The target is a ubiquitin-related domain-containing protein from Armillaria.

Target sequence: MSTFISSIRVISRRARATSPLMAICVKTIAGKQIPLSLPESAFVSDLAALVHESEGHPPEEQHLIYGGRWLAFEDRLSAYDIRDGATIHLLIRGKGRV

Starting minibinder: QSKEERYRELRERIKREVRRRSREAGLSERGTRRVEEFALDIIEEMKENVSDEEFPDAVRSVQDIMMDAIEYEARKERQ

Modelled complex:
């Protein structure tokens, strides 16, 4: 619970004035669960920025996966039907992989 | 072929490929199980969210995801 409260503080932005917050969980392959809070109107790039702040991985190294699909940074989370309580998978890719 | 059979075959194929490629990459047994569970979770989501038309592309995505996961985990274990 304290991790959610910390994440909420980090997400203090203008977007909060226009939409309610949702709680999501980013899960790494190691099983680490990263609870985050975002406006329902947020973009995938906003999620990537929070992951960057929390875990230190730049967005360009992140693969975010939900519903069997790679998430495109330019899309809203709602485009993937991501709602409160969703778990999003995170994979960190190395540069230069074929 | 039924949807259930297609996904059963996919899960069996991916488990076999993860184990083979993890061994080739020198990934520990624990790391191999993590990659396997990760991939199987994604496959279960595919079953609920991926149309028949999208299935071949989604399978290729899972294969790319598992390869990335294996390489990342193997690199971390060597640190």
């Amino acid at each position: 619970m304290s991790t959610f409260i910390s994440s909420i503080r980090v997400i203090s932005r203008r977007a909060r004035a226009t939409s309610p917050l949702m709680a999501i969980c980013v899960k790494t392959i190691a099983g680490k669960q990263i609870p985050l809070s975002l406006p329902e109107s947020a973009f995938v790039s906003d999620l990537a920025a929070l992951v960057h702040e929390s875990e230190g991985h730049p967005p360009e190294e992140q693969h975010l996966i939900y519903g069997g699909r790679w998430l495109a940074f330019e899309d809203r989370l709602s485009a993937y039907d991501i709602r409160d309580g969703a778990t999003i998978h995170l994979l960190i890719r190395g540069k230069g992989r074929v | 072929q039924s949807k259930e059979e297609r996904y059963r075959e996919l899960r069996e194929r991916i488990k076999r490929e993860v184990r083979r490629r993890s061994r080739e990459a020198g990934l520990s047994e624990r790391g191999t199980r993590r990659v396997e569970e990760f991939a199987l979770d994604i496959i279960e989501e595919m079953k609920e969210n991926v149309s028949d038309e999208e299935f071949p592309d989604a399978v290729r995505s899972v294969q790319d995801i598992m390869m990335d996961a294996i390489e990342y985990e193997a690199r971390k274990e060597r640190q």

All structures here are models, and each change's effect on binding is computed rather than measured.

## Trial 1: D64E

D64E scores level with the starting design, which remains the incumbent. Asp64, in the binder's helix 3, has no stable contact with the target, and the longer glutamate only grazes target Trp70. Elsewhere, the salt bridge from binder Asp68 to target Arg97 disappears, at no apparent cost.

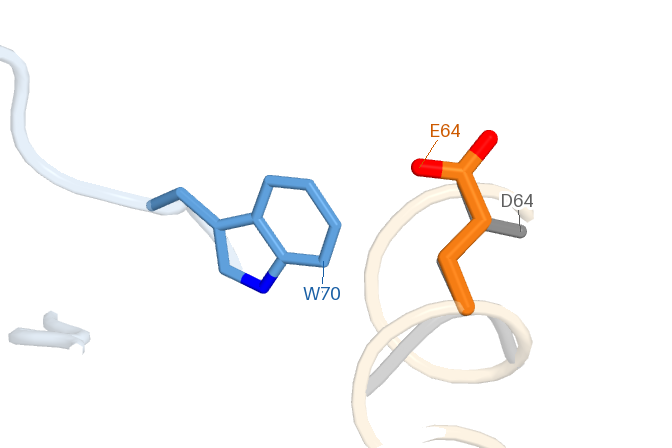
D64E near target Trp70, with the old binder laid onto the new pose, the old side chain gray, the new one orange and target residues blue. In every panel, a dashed line is a polar contact in that particular model; the description keeps to bonds found in a majority of the models.

## Trial 2: M67D

With M67D, the ranking holds steady and the incumbent stays. Neither methionine nor aspartate makes a lasting target contact from this helix 3 position, which probably explains why a hydrophobic side chain can give way to a charged one.

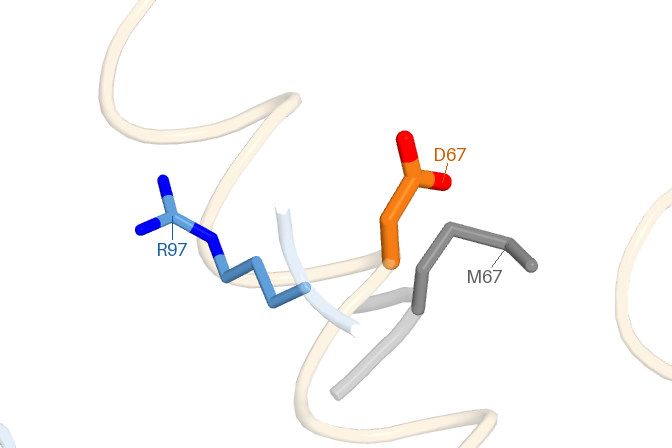
M67D, shown with target Arg97.

## Trial 3: R34M

R34M is predicted to leave binding about unchanged and is not kept. Arg34, in the binder's helix 2, rests against Ala30 in a target loop. Methionine keeps that contact and also reaches target Ile29, a reasonable partner for a nonpolar chain. The bridge between binder Asp68 and target Arg97 is again absent.

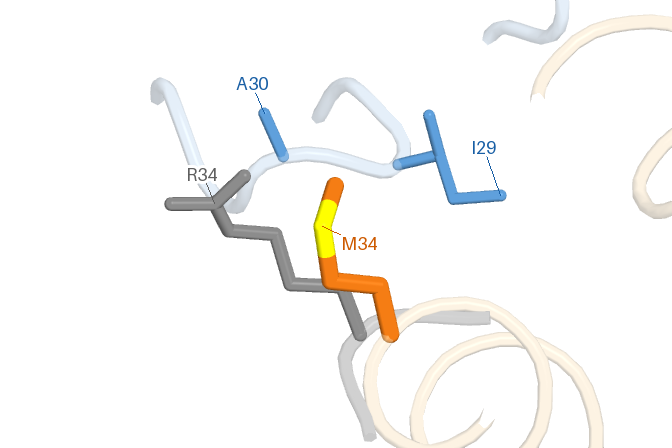
R34M beside target Ile29 and Ala30.

## Trial 4: M67A

The M67A variant ranks alongside the incumbent, which stays. Alanine, like the methionine it replaces, has no steady partner on the target. Taken with M67D, this suggests that the side chain at binder position 67 contributes little to the interface.

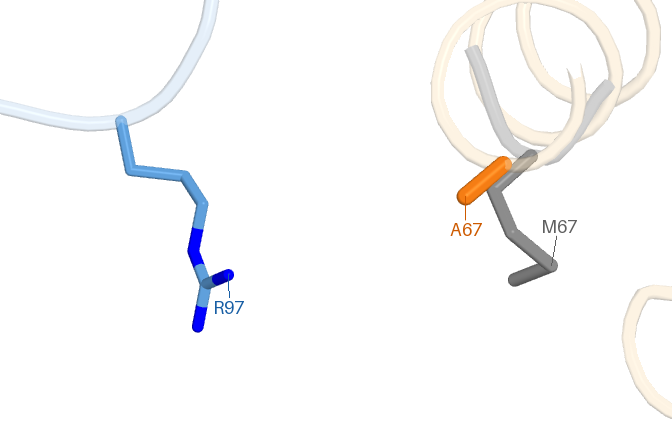
M67A, with target Arg97 drawn.

## Trial 5: R34L

R34L scores neither above nor below the incumbent and is set aside. Where arginine lies against target Ala30, the shorter, branched leucine only brushes Ile29 and Ala30. Binder Asp68 also loses its bridge to target Arg97. Close packing at position 34 appears to be optional.

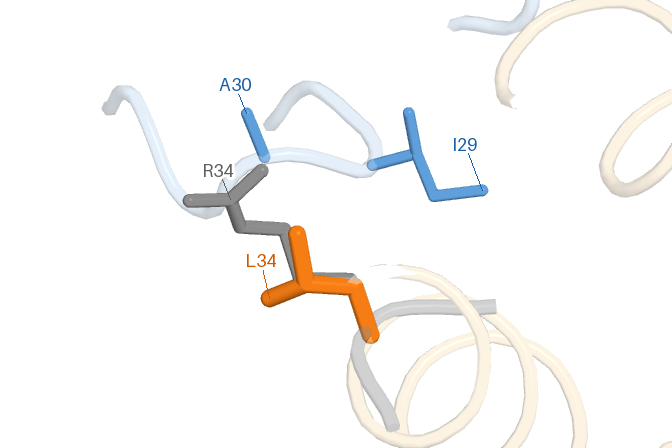
R34L next to target Ile29 and Ala30.

## Trial 6: D68M

D68M is about as good a predicted binder as the incumbent and does not replace it. This helix 3 position trades its salt bridge with target Arg97 for packing against target His63, Trp70 and Leu91. Binder Phe38 also gains contact with target Thr28, and binder Tyr72 with Leu91. A nonpolar side chain evidently fits here, though the new packing may only make up for the lost charge pair.

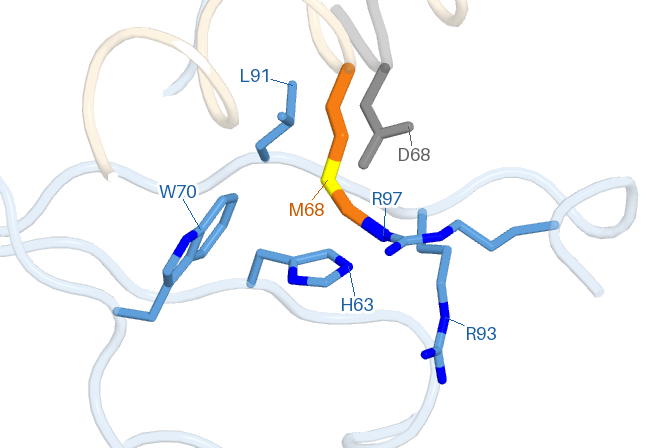
D68M among target His63, Trp70, Leu91, Arg93 and Arg97.

## Trial 7: A69V

A69V ranks far worse than the incumbent and is discarded. Ala69, in the binder's helix 3, sits against Leu91 on a target strand. The valine variant cannot be placed on the target with confidence, so there are no new contacts to interpret. Plausibly the fit is too close for a branched side chain, and valine is also less favorable than alanine in a helix.

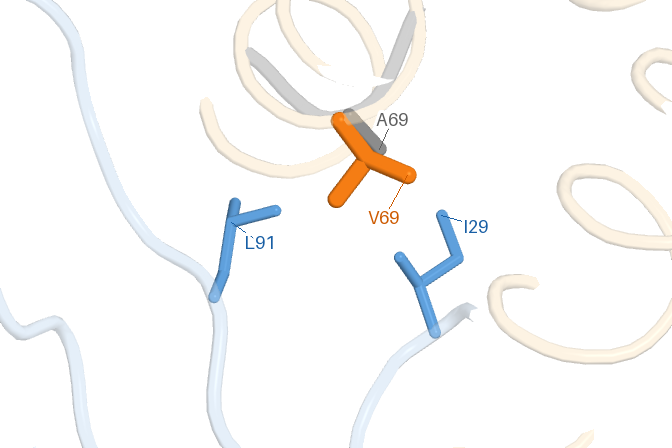
A69V near target Ile29 and Leu91, with the variant laid onto the earlier design's pose.

## Trial 8: S61I

S61I is predicted to diminish binding sharply, so the incumbent stands. Ser61, in the binder's helix 3, both hydrogen-bonds to target Trp70 and lies against it. With isoleucine, the model finds no reliable binding arrangement. Isoleucine removes the hydroxyl and adds bulk, and either change could be responsible.

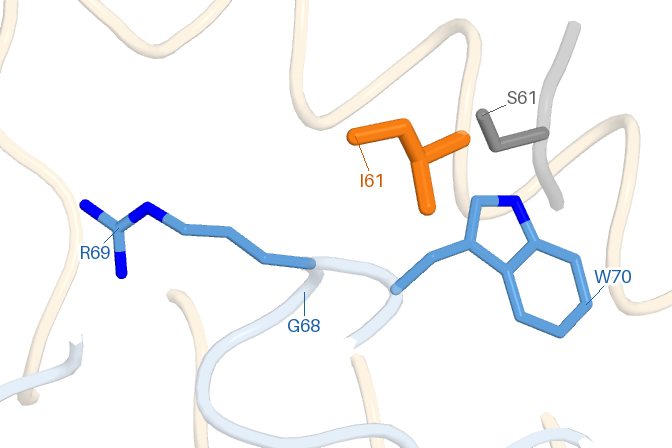
S61I by target Gly68, Arg69 and Trp70.

## Trial 9: D64A

For D64A, the ranking is essentially unchanged, and the edit is dropped. Alanine settles against target Trp70, whereas aspartate has no steady contact. A methyl group is compatible with an indole ring, but aspartate, glutamate and alanine all fare alike at binder position 64, so this contact seems to matter little.

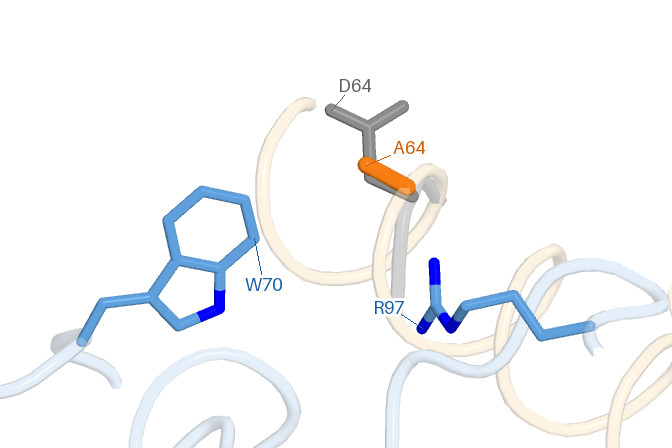
D64A with target Trp70 and Arg97.

## Trial 10: Y72Q

Y72Q scores on a par with the incumbent and is not adopted. Tyr72, in the binder's helix 3, leans on target Ile92. Glutamine preserves that packing and adds a hydrogen bond to the Ile92 backbone. Binder Phe38 picks up target Thr28, while binder Glu45 loses its hydrogen bond to target His89. The aromatic ring appears dispensable, and a new hydrogen bond does not guarantee a net gain.

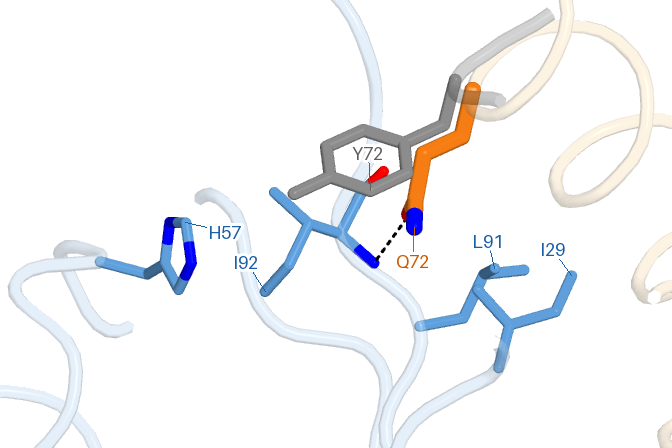
Y72Q among target Ile29, His57, Leu91 and Ile92.

## Trial 11: R75E

R75E leaves predicted binding much as it is, and the incumbent is retained. Arg75, in the binder's helix 3, only skims target Gly94, and glutamate makes no persistent contact. Although the target's tail is rich in basic residues, reversing the charge yields no stable salt bridge.

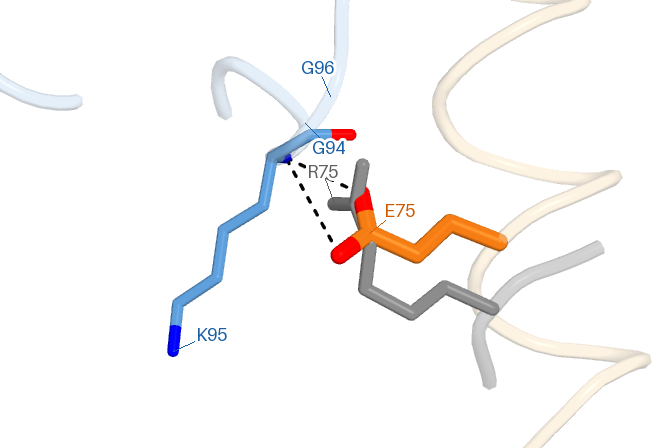
R75E with target Gly94, Lys95 and Gly96.

## Trial 12: R34E

The R34E variant ties with the incumbent, which stays. Arginine's packing against target Ala30 gives way to a light touch on Ile29 and Ala30. Positive, negative and nonpolar side chains have now scored alike at binder position 34, as one would expect at the rim of an interface.

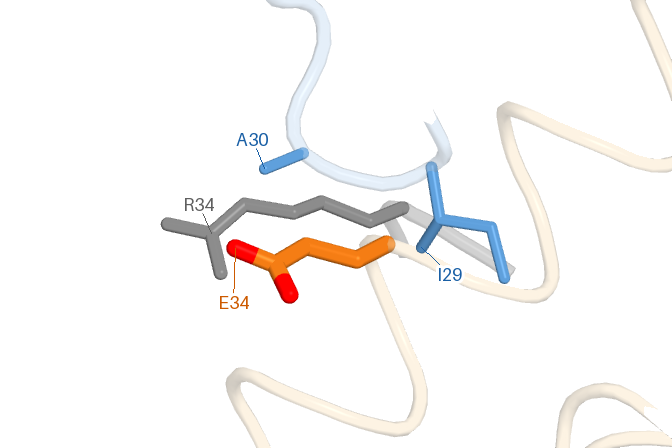
R34E alongside target Ile29 and Ala30.

## Trial 13: Y72I

Y72I ranks higher and becomes the incumbent. Tyrosine's contact with target Ile92 is replaced by isoleucine packing against target Leu91 and Arg93. Along the binder's helix 2, Phe38 gains contact with target Thr28, Asp41 with His89, and Asn49 with Tyr66, while in helix 3 Asp68 loses its bridge to target Arg97.

A compact aliphatic side chain suits leucine and the hydrocarbon stretch of arginine, and the distant changes suggest that the binder reseats a little. Shedding the ring is probably not the whole explanation, since glutamine brings no gain.

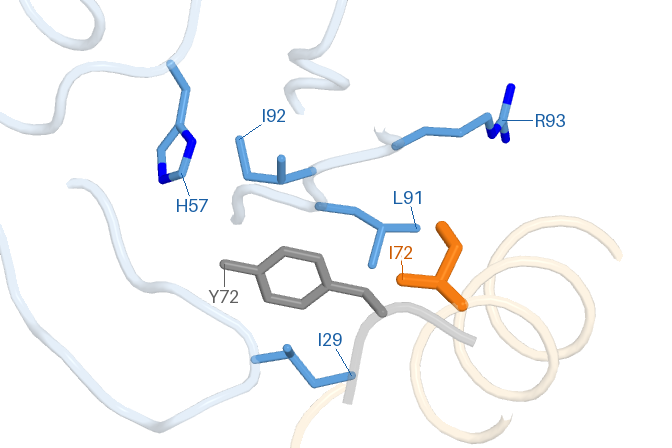
Y72I among target Ile29, His57, Leu91, Ile92 and Arg93.

## Trial 14: R75W

R75W, added to Y72I, is a poorer predicted binder than the incumbent and is rejected. Binder Arg75 now has a glancing contact with target Arg97, whereas tryptophan finds no steady partner. Binder Phe38 also loses contact with target Leu90. That loss may contribute, as may leaving a large hydrophobic ring unpaired, but the contacts do not settle the cause.

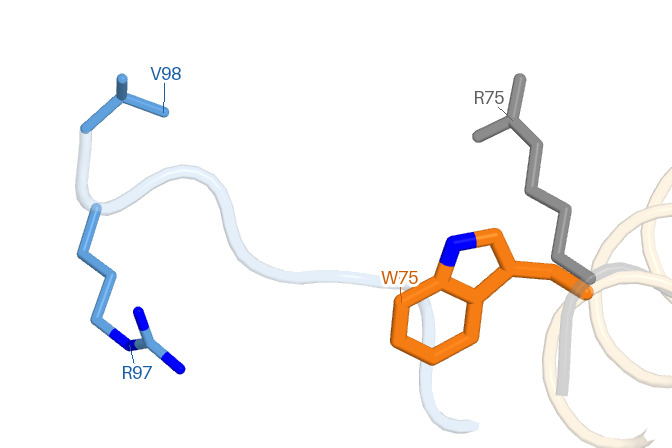
R75W with target Arg97 and Val98.

## Trial 15: D68F

D68F is predicted to boost binding, making Y72I/D68F the incumbent. Before the edit, binder Asp68 forms a salt bridge with target Arg93. Phenylalanine instead packs against target His63, Trp70 and Arg93, whose aromatic rings and flat guanidinium group are natural partners for a phenyl ring.

The gain comes despite several apparent costs. Binder Arg75 ends up near the like charge of target Arg93, binder Phe38 loses target Thr28 and Leu90, and binder Ile72 loses target Leu91. Methionine at position 68 gives no gain, which hints that the ring matters, but that trial still has Tyr72, so the comparison is imperfect.

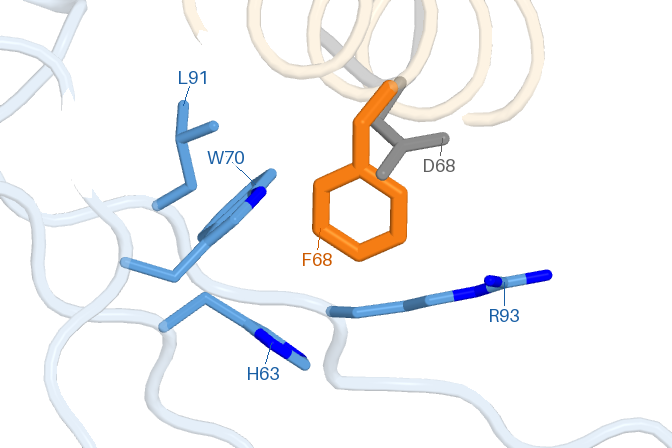
D68F amid target His63, Trp70, Leu91 and Arg93.

## Trial 16: K76Y

With K76Y, the design scores about the same as the incumbent, and the edit is not carried forward. Lys76, in the binder's helix 3, has no stable target contact, and tyrosine merely grazes target Arg97. Aromatic rings can pair well with arginine, but this encounter is probably too slight to count.

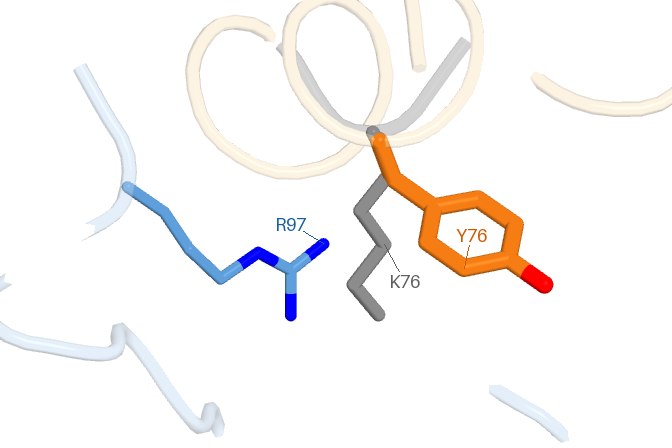
K76Y near target Arg97.

## Trial 17: D41S

D41S scores above the incumbent and joins Y72I/D68F in the new one. Asp41, in the binder's helix 2, forms a salt bridge with target Lys27. Serine hydrogen-bonds to both Lys27 and target His89, and also packs against the histidine. Binder Phe38 regains target Thr28 and Leu90, while binder Glu45 gains packing on target Tyr66 and gives up its hydrogen bond to His89.

The smaller, neutral side chain may let helix 2 settle more snugly on the target's strands while still providing a polar partner for the lysine.

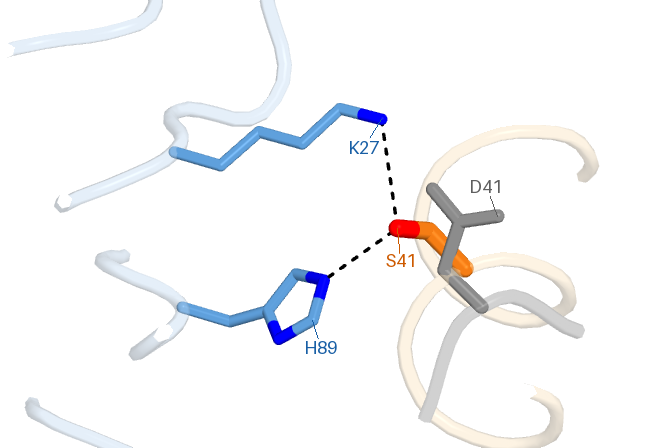
D41S with target Lys27 and His89.

## Trial 18: V62A

V62A makes no appreciable difference to the ranking, and the incumbent stays. Val62, in the binder's helix 3, has no steady target contact, and alanine comes only marginally within reach of target Gly68. The valine's extra bulk seems neither to help nor to hinder.

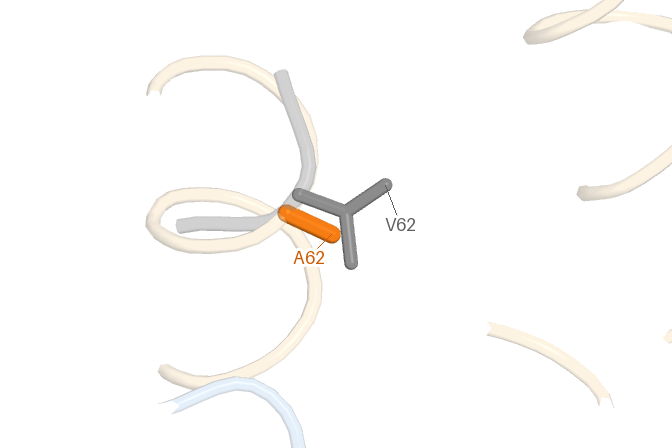
V62A, with no target residue close enough to be drawn.

## The final design

The best design overall carries D41S/D68F/Y72I. It ranks far better than the starting design, and its interface is predicted with confidence.

Final sequence: QSKEERYRELRERIKREVRRRSREAGLSERGTRRVEEFALSIIEEMKENVSDEEFPDAVRSVQDIMMFAIEIEARKERQ

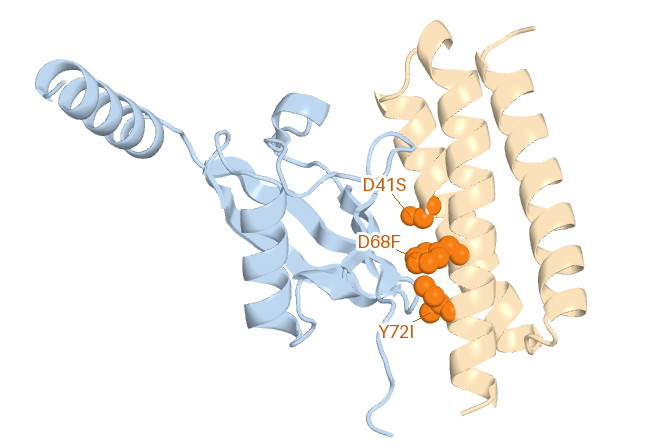
The whole final complex, with the target pale blue, the binder pale orange and the side chains that differ from the start as orange spheres.

## What the target wants

The predictions favor a binder that covers the target's strands with hydrophobic side chains from helices 2 and 3. Binder Phe38 spreads across target Thr28, Ile29, Ile65, His89, Leu90 and Leu91. Binder Ile42 meets target Ile65 and His89, and the binder's own Ile65 meets target Ile65 and Trp70. Around this core, binder Glu45 and Asn49 hydrogen-bond to the target's Gly67 backbone and Tyr66, respectively. Binder Met46 and Val50 lie against target Gly68 and Gly67, and binder Glu73 against target Ile29. None of these binder positions is edited, so their importance is inferred from the model alone.

Among the tested positions, the predictions favor an aromatic ring at 68, facing target His63, Trp70 and Arg93, and a compact aliphatic side chain at 72, against target Arg93. At 41 they favor a small polar residue that can hydrogen-bond to target Lys27 and His89. The edits at both 41 and 68 give up a salt bridge, so a charge pair is not automatically the best use of a position.

The predictions also favor keeping binder positions 61 and 69 small. Ala69 sits against target Leu91, and Ser61 finishes with a hydrogen bond to the backbone of target Gly68. The larger, branched residues tried at these sites are the clearest things to avoid, followed by tryptophan at 75. Binder positions 34, 62, 64, 67 and 76 tolerate the substitutions tried, with no predicted gain.